The target is the N-terminal domain of a PadR-type transcription regulator from Actinomycetes. The binding site is mostly helical, spanning the stretch from Ala11 to Leu43 and a later patch from Ala140 to Phe153, with loop arginines at 67 and 70.

Target sequence: MNSTRLFILSALAKGGPMYGHQIRLAAQVDRTDLWTDIKAGSLYGALHRMEKDQVIETVRTEQAGSRPARTVYALTDTGRREFEAQRDEALRDCRLTPDPIDLALQSTFDMPAELLHAMVADRLRTIRANIESWKSLHAAAEPYIGGLEVLSFRHTELRLEAELTWHEELLASLDRTASGSDA

Starting design, a 65-residue minibinder: MKFDKNPSADDMIDLLDVLRAYKKAGGMFIGIAFMAAKKLLKESKLSEKEKAAFLREIEEIEDAP

Every structure and binding outcome here is a computer prediction, not an observation. Changes always refer to the binder, and each trial is compared with the baseline, the best design so far.

## Trial 1

Do M1Y and L40M move predicted binding up, down or neither? Up, and both are carried forward. In the binder's second helix, Met40 packs against the target's Gln28, which Leu40 only grazed. At the binder's tip, Tyr1 loses methionine's packing and its backbone hydrogen bond to the target's Ile38. The contacts hint that Met40 helps, but neither change is tested alone.

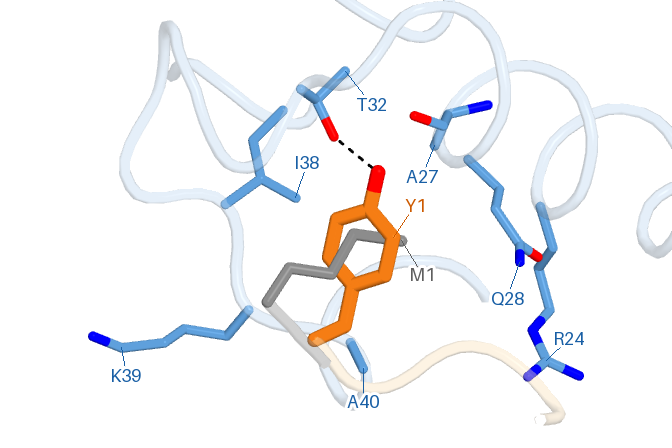
M1Y near the target's Ala27, Ile38 and Ala40, with the old side chain gray, the new one orange and target residues blue. The close-ups each come from a single predicted structure, whose polar contacts are dashed; the text follows the consensus of the predictions, so the two can differ.

## Trial 2

Would a variant with Y1M, M28I and A36Q be preferred over the baseline? Yes, it is predicted to bind better and becomes the baseline. The restored Met1 packs against the target's Ala40, while Gln36 keeps alanine's contacts with the target's Val29 and Arg31. Ile28, in the loop between the binder's helices, loses contact with the target's Leu148. Credit cannot be divided among the three.

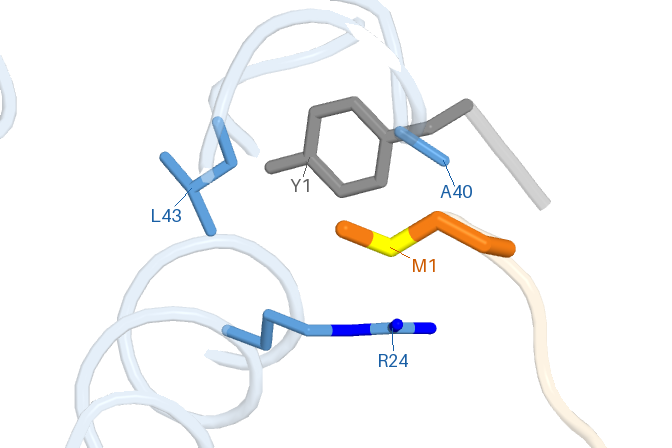
Y1M beside the target's Arg24, Ala40 and Leu43, with the old binder laid onto the new pose.

## Trial 3

Do V18L and M35V make the binder stickier? No, it is predicted to be far less sticky. In the first helix, the larger Leu18 trades the target's Gln22 for Met18, Leu25 and Ala26, while the binder's Leu15 loses its hold on the target's Leu25 and Val29. Leucine may crowd its neighbor out. Val35 keeps methionine's partners.

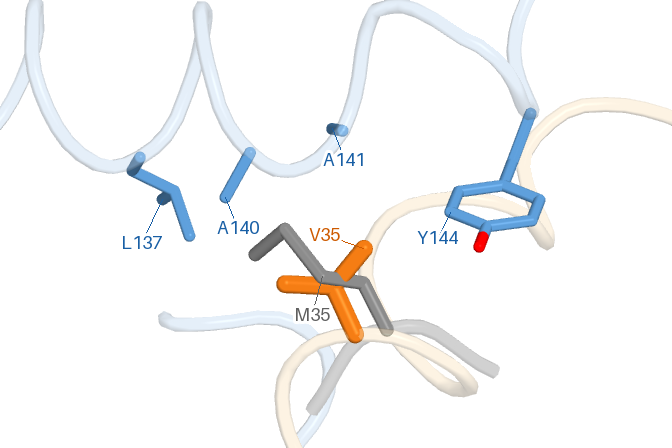
M35V beside the target's Ala140, Ala141 and Tyr144.

## Trial 4

How do L15Q and F29W change predicted binding? They erode it badly, and no reliable pose emerges. The binder's Leu15 had rested on the target's Leu25 and Val29, and its Phe29 on the target's Leu148 and Glu149. Polar glutamine may suit the first, greasy patch poorly, and tryptophan may overfill the second.

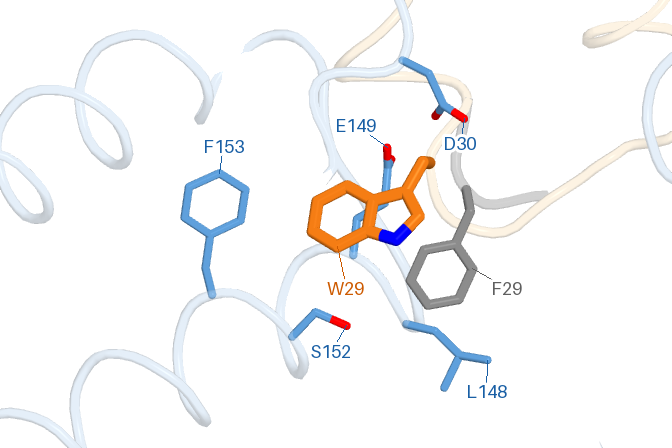
F29W near the target's Leu148, Glu149 and Phe153.

## Trial 5

Is predicted binding up, down or flat with F34L and K38Y? Sharply down, with no trustworthy pose. In the binder's second helix, Lys38 had packed against the target's Tyr144, which Phe34 merely brushed. Such modest contacts do not explain so large a loss.

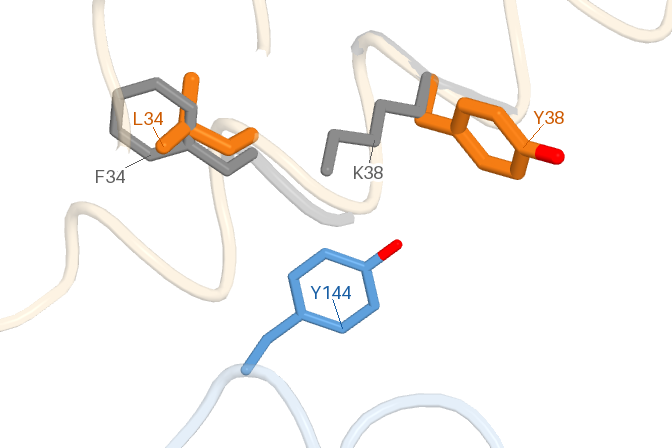
K38Y and F34L near the target's Tyr144, with the variant laid onto the earlier pose.

## Trial 6

Would F29Y with Q36A be preferred for engaging the target? No, the baseline is predicted to bind far better, and the variant's placement is uncertain. Tyrosine adds a hydroxyl to the ring that lay against the target's Leu148 and Glu149, which could be costly to bury. Alanine shortens the side chain that met the target's Val29 and Arg31.

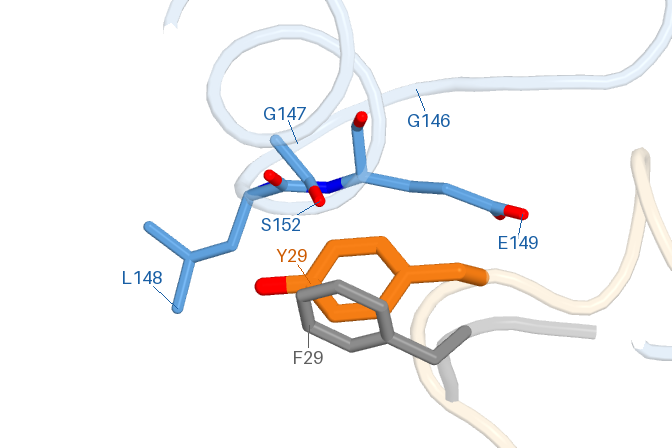
F29Y near the target's Leu148, Glu149 and Ser152, with the variant laid onto the earlier pose.

## Trial 7

Do A33K and Q36A make the binder stickier? Yes, it is predicted to be stickier, and both are carried forward. In the second helix, Lys33 keeps alanine's contact with the target's Val29 and adds a salt bridge to Asp30, a plausible source of the gain. Ala36 still meets the target's Val29 and Arg31, which points suspicion at F29Y in trial 6. The binder's Met1 also gains hydrogen bonds to the target's Ala27 and Thr32.

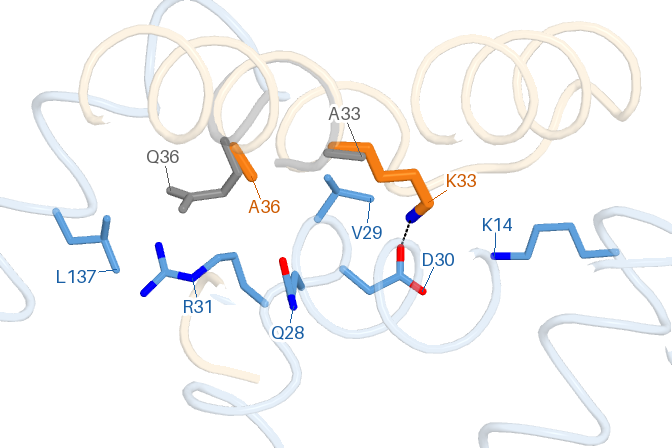
Q36A and A33K beside the target's Val29, Asp30 and Arg31.

## Trial 8

What do V18L and I28M do to predicted binding? They weaken it greatly. Met28 touches the target's Leu148, as Ile28 does in this baseline. Leu18 again leaves the target's Gln22 and reaches Leu25, which the binder's Leu15 loses. The repetition suggests that position 18 has little room to spare.

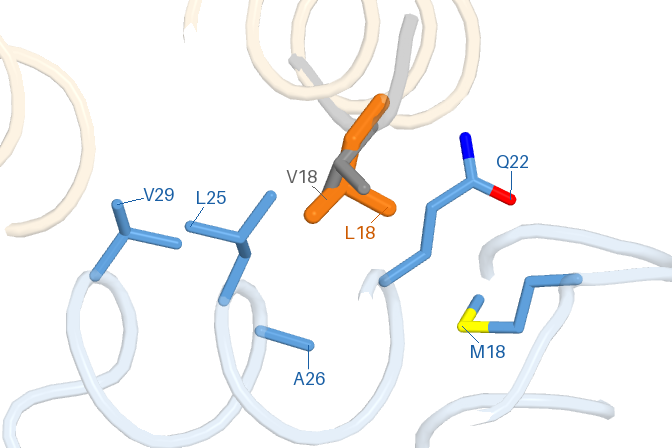
V18L among the target's Met18, Gln22, Leu25 and Ala26.

## Trial 9

Which way do M1F and A37R move predicted binding? Far down. The binder's Met1 had nestled among the target's Arg24, Ala27, Gln28, Ala40 and Leu43, whereas Phe1 only skims Arg24. Like tyrosine, this rigid ring seems to fit less well than a flexible chain. Arg37 gains packing on the target's Val29, without rescuing the variant.

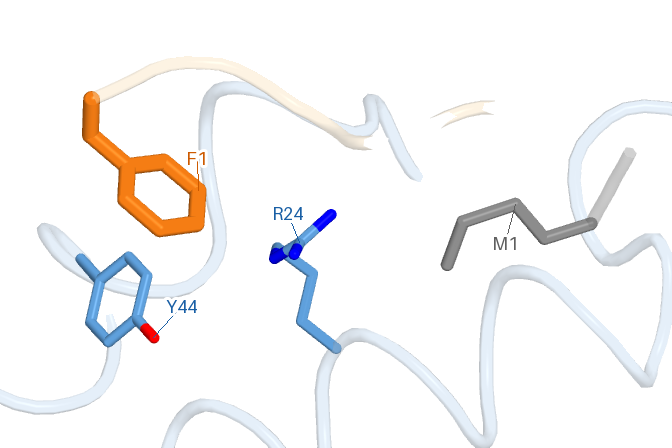
M1F near the target's Arg24 and Tyr44, with the old binder laid onto the new pose.

## Trial 10

Would V18L, I28M and M35V together be preferred? No, the baseline is expected to bind much better. Leu18 shifts off the target's Gln22 as before, and the shorter Val35 keeps the target's Tyr144 but loses Ala141. Met28 adds contact with the target's Glu149, while the binder's Met1 loses its hydrogen bonds. V18L now features in three large losses, though never alone.

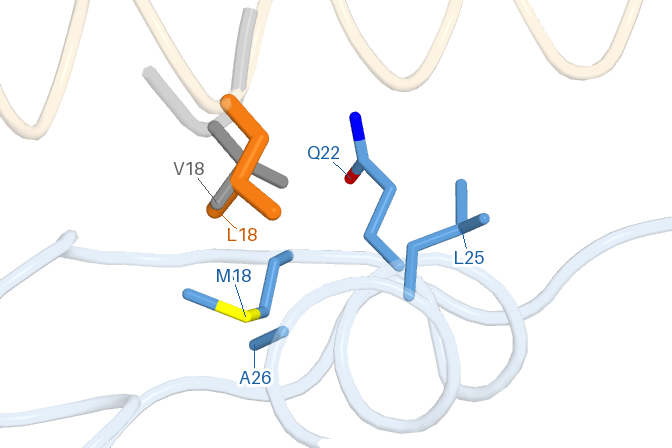
V18L beside the target's Met18, Gln22, Leu25 and Ala26.

## Trial 11

Is the binder stickier with F29N, M35D and A36M? No, far less sticky in the prediction. Asn29 hydrogen-bonds to the target's Gly146, Gly147 and Glu149 but gives up the ring's packing on Leu148 and Ser152. Charged Asp35 makes no lasting contact, although Met36 reaches the target's Tyr144. The new polar bonds apparently cannot replace the lost hydrophobic packing.

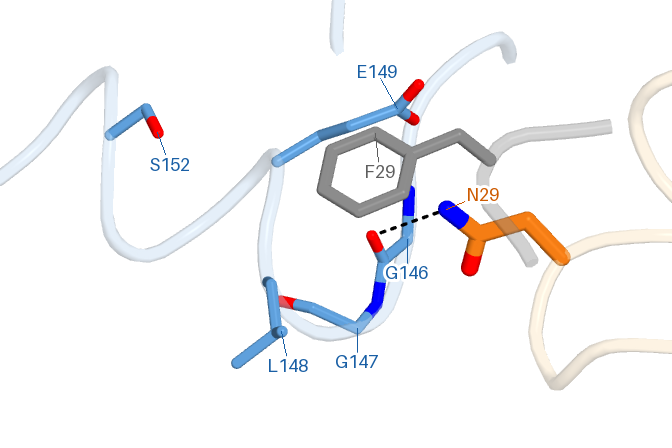
F29N beside the target's Gly146, Gly147, Leu148 and Glu149.

## Trial 12

How do M1L and D4S affect modelled binding? They erode it severely. Branched Leu1 keeps the target's Ala27 and Ala40 and bonds to the Ile38 backbone, but loses methionine's other partners. In the same opening loop, short, neutral Ser4 forfeits aspartate's salt bridge to the target's Arg24 and hydrogen bonds to Gln28. Either loss could matter.

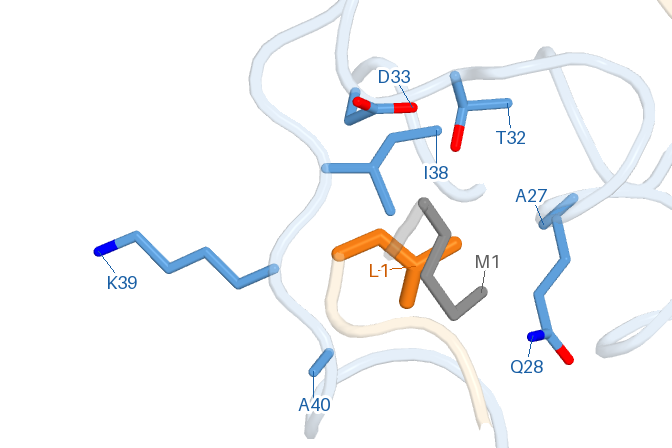
M1L near the target's Ala27, Ile38 and Ala40.

## Trial 13

Up, down or flat: what is predicted for M1G, K2Y and M35I? Steeply down. Gly1 has no side chain to fill methionine's niche and makes no steady contact. Tyr2 packs against the target's Asp33, which lysine hardly reached, and Ile35 keeps the target's Ala141 and Tyr144. The emptied niche is the likeliest cause.

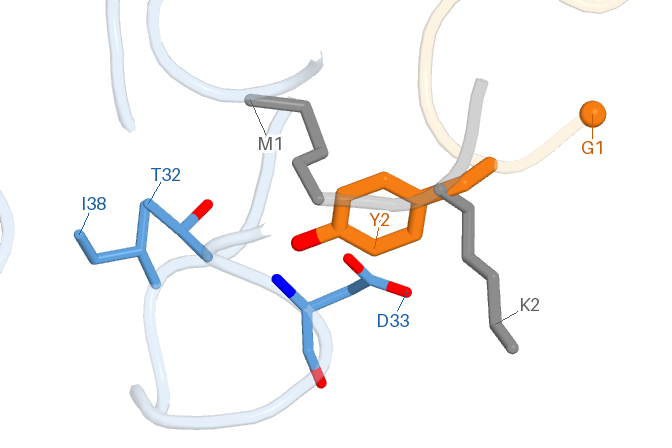
M1G and K2Y near the target's Thr32, Asp33 and Ile38, with the old binder laid onto the new pose.

## Trial 14

Would M1P, D17E and V18R be preferred over the baseline? No, predicted binding is far worse, with no dependable pose. Proline removes methionine's reach, and arginine puts bulk and charge where valine met the target's Gln22 and Ala26. The binder's Asp17 had scarcely touched the target, making D17E the least obvious suspect.

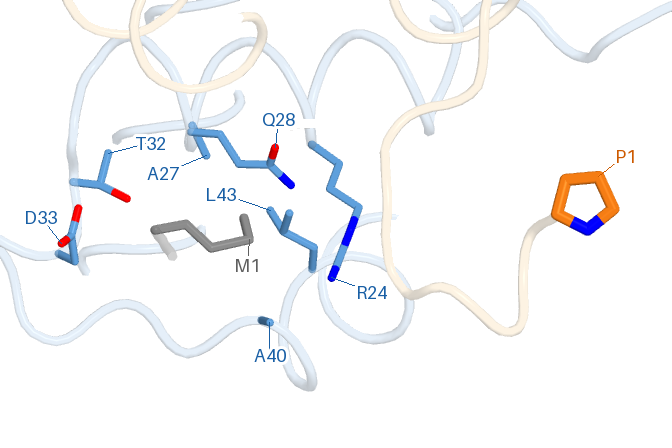
M1P near the target's Arg24, Ala27 and Leu43, with the variant laid onto the earlier pose.

## Trial 15

Do L15W and F29P make the binder stickier? No, it is predicted to be much less sticky and cannot be placed with confidence. Tryptophan may be too large for leucine's spot on the target's Leu25 and Val29. Proline removes the aromatic ring at position 29 and may distort the binder's loop.

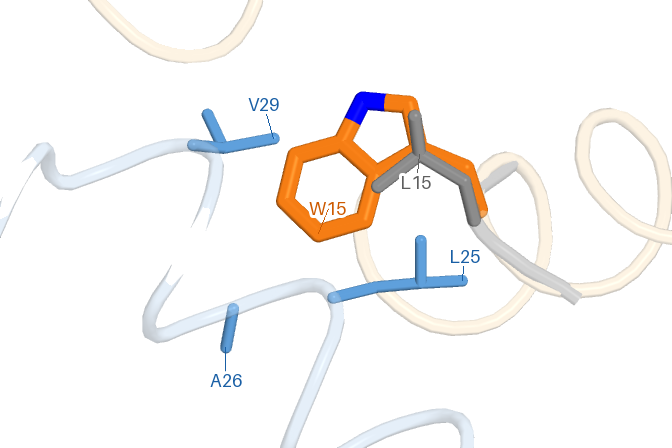
L15W near the target's Leu25, Ala26 and Val29.

## Trial 16

How do F3L, A25R and I28V change predicted binding? They leave it about as is, so the baseline stays. Each keeps its predecessor's partners on the target: Gln28 and Arg31 for Leu3, Lys14 for Arg25, and Leu148 for Val28. These positions appear tolerant, even though the binder's Met1 loses some hydrogen bonds and its Asp4 a salt bridge.

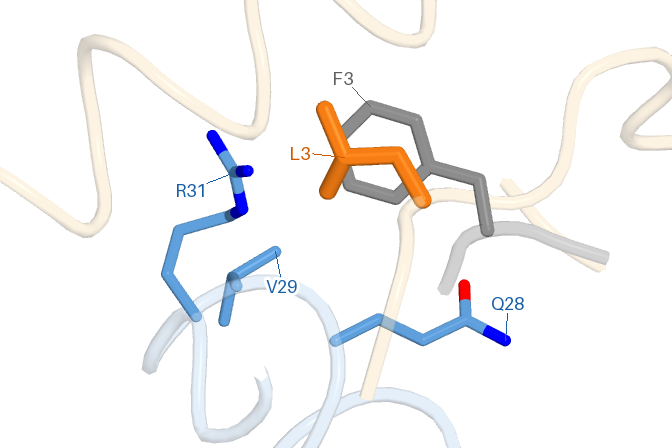
F3L beside the target's Gln28, Val29 and Arg31.

## Trial 17

Where do F3M, D11E and G31Q send predicted binding? Far down. Met3 keeps phenylalanine's partners, but the longer Glu11, in the first helix, swaps a hydrogen bond with the target's His21 for a salt bridge to Arg24. Gln31 adds bulk against the target's Tyr144, and the binder's Met1 loses contacts. The added reach may disturb the fit, though no single cause is isolated.

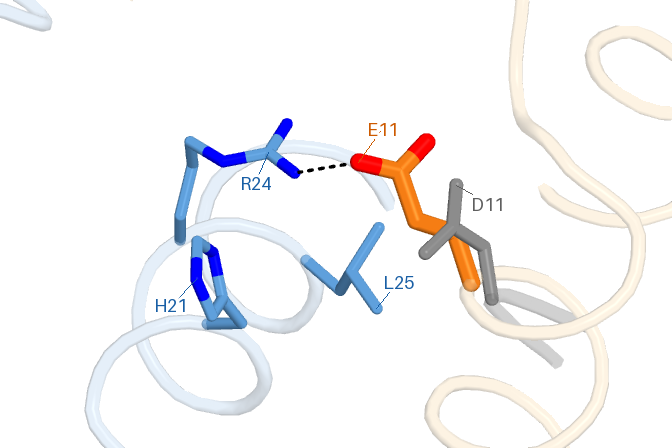
D11E beside the target's His21, Arg24 and Leu25.

## What the target wants

The best design comes from trial 7 and differs from the start by M28I, A33K and L40M. It is predicted to bind far better than the start, with a confidently modelled interface.

Final sequence: MKFDKNPSADDMIDLLDVLRAYKKAGGIFIGIKFMAAKKMLKESKLSEKEKAAFLREIEEIEDAP

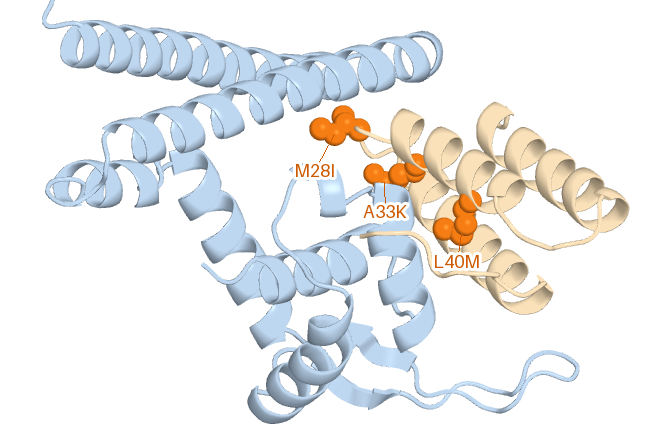
The final complex, with the target pale blue, the binder pale orange and side chains that differ from the start as orange spheres.

Because changes always came in groups, preferences at single positions are inferences. The predictions favor hydrophobic side chains of well-matched size on the binder: flexible Met1 between the target's Ala27 and Leu43, Leu15 on Leu25 and Val29, compact Val18 on Gln22 and Ala26, Phe29 on Leu148, and Met35 on Ala141 and Tyr144. The binder's Tyr22, Ile32 and Met40 extend this packing to the target's Lys14, Phe153 and Gln28, respectively.

Around these, the favored design pairs its Lys33 with the target's Asp30, Asp4 with Arg24, Asp11 with His21, and Asp14 with Arg67 and Arg70. Binder positions 3, 25, 28 and 36 appear more forgiving.

The predictions argue against rings or very short residues at binder position 1, enlarging Val18, replacing Leu15 or Phe29, and trading hydrophobic packing for polar contacts.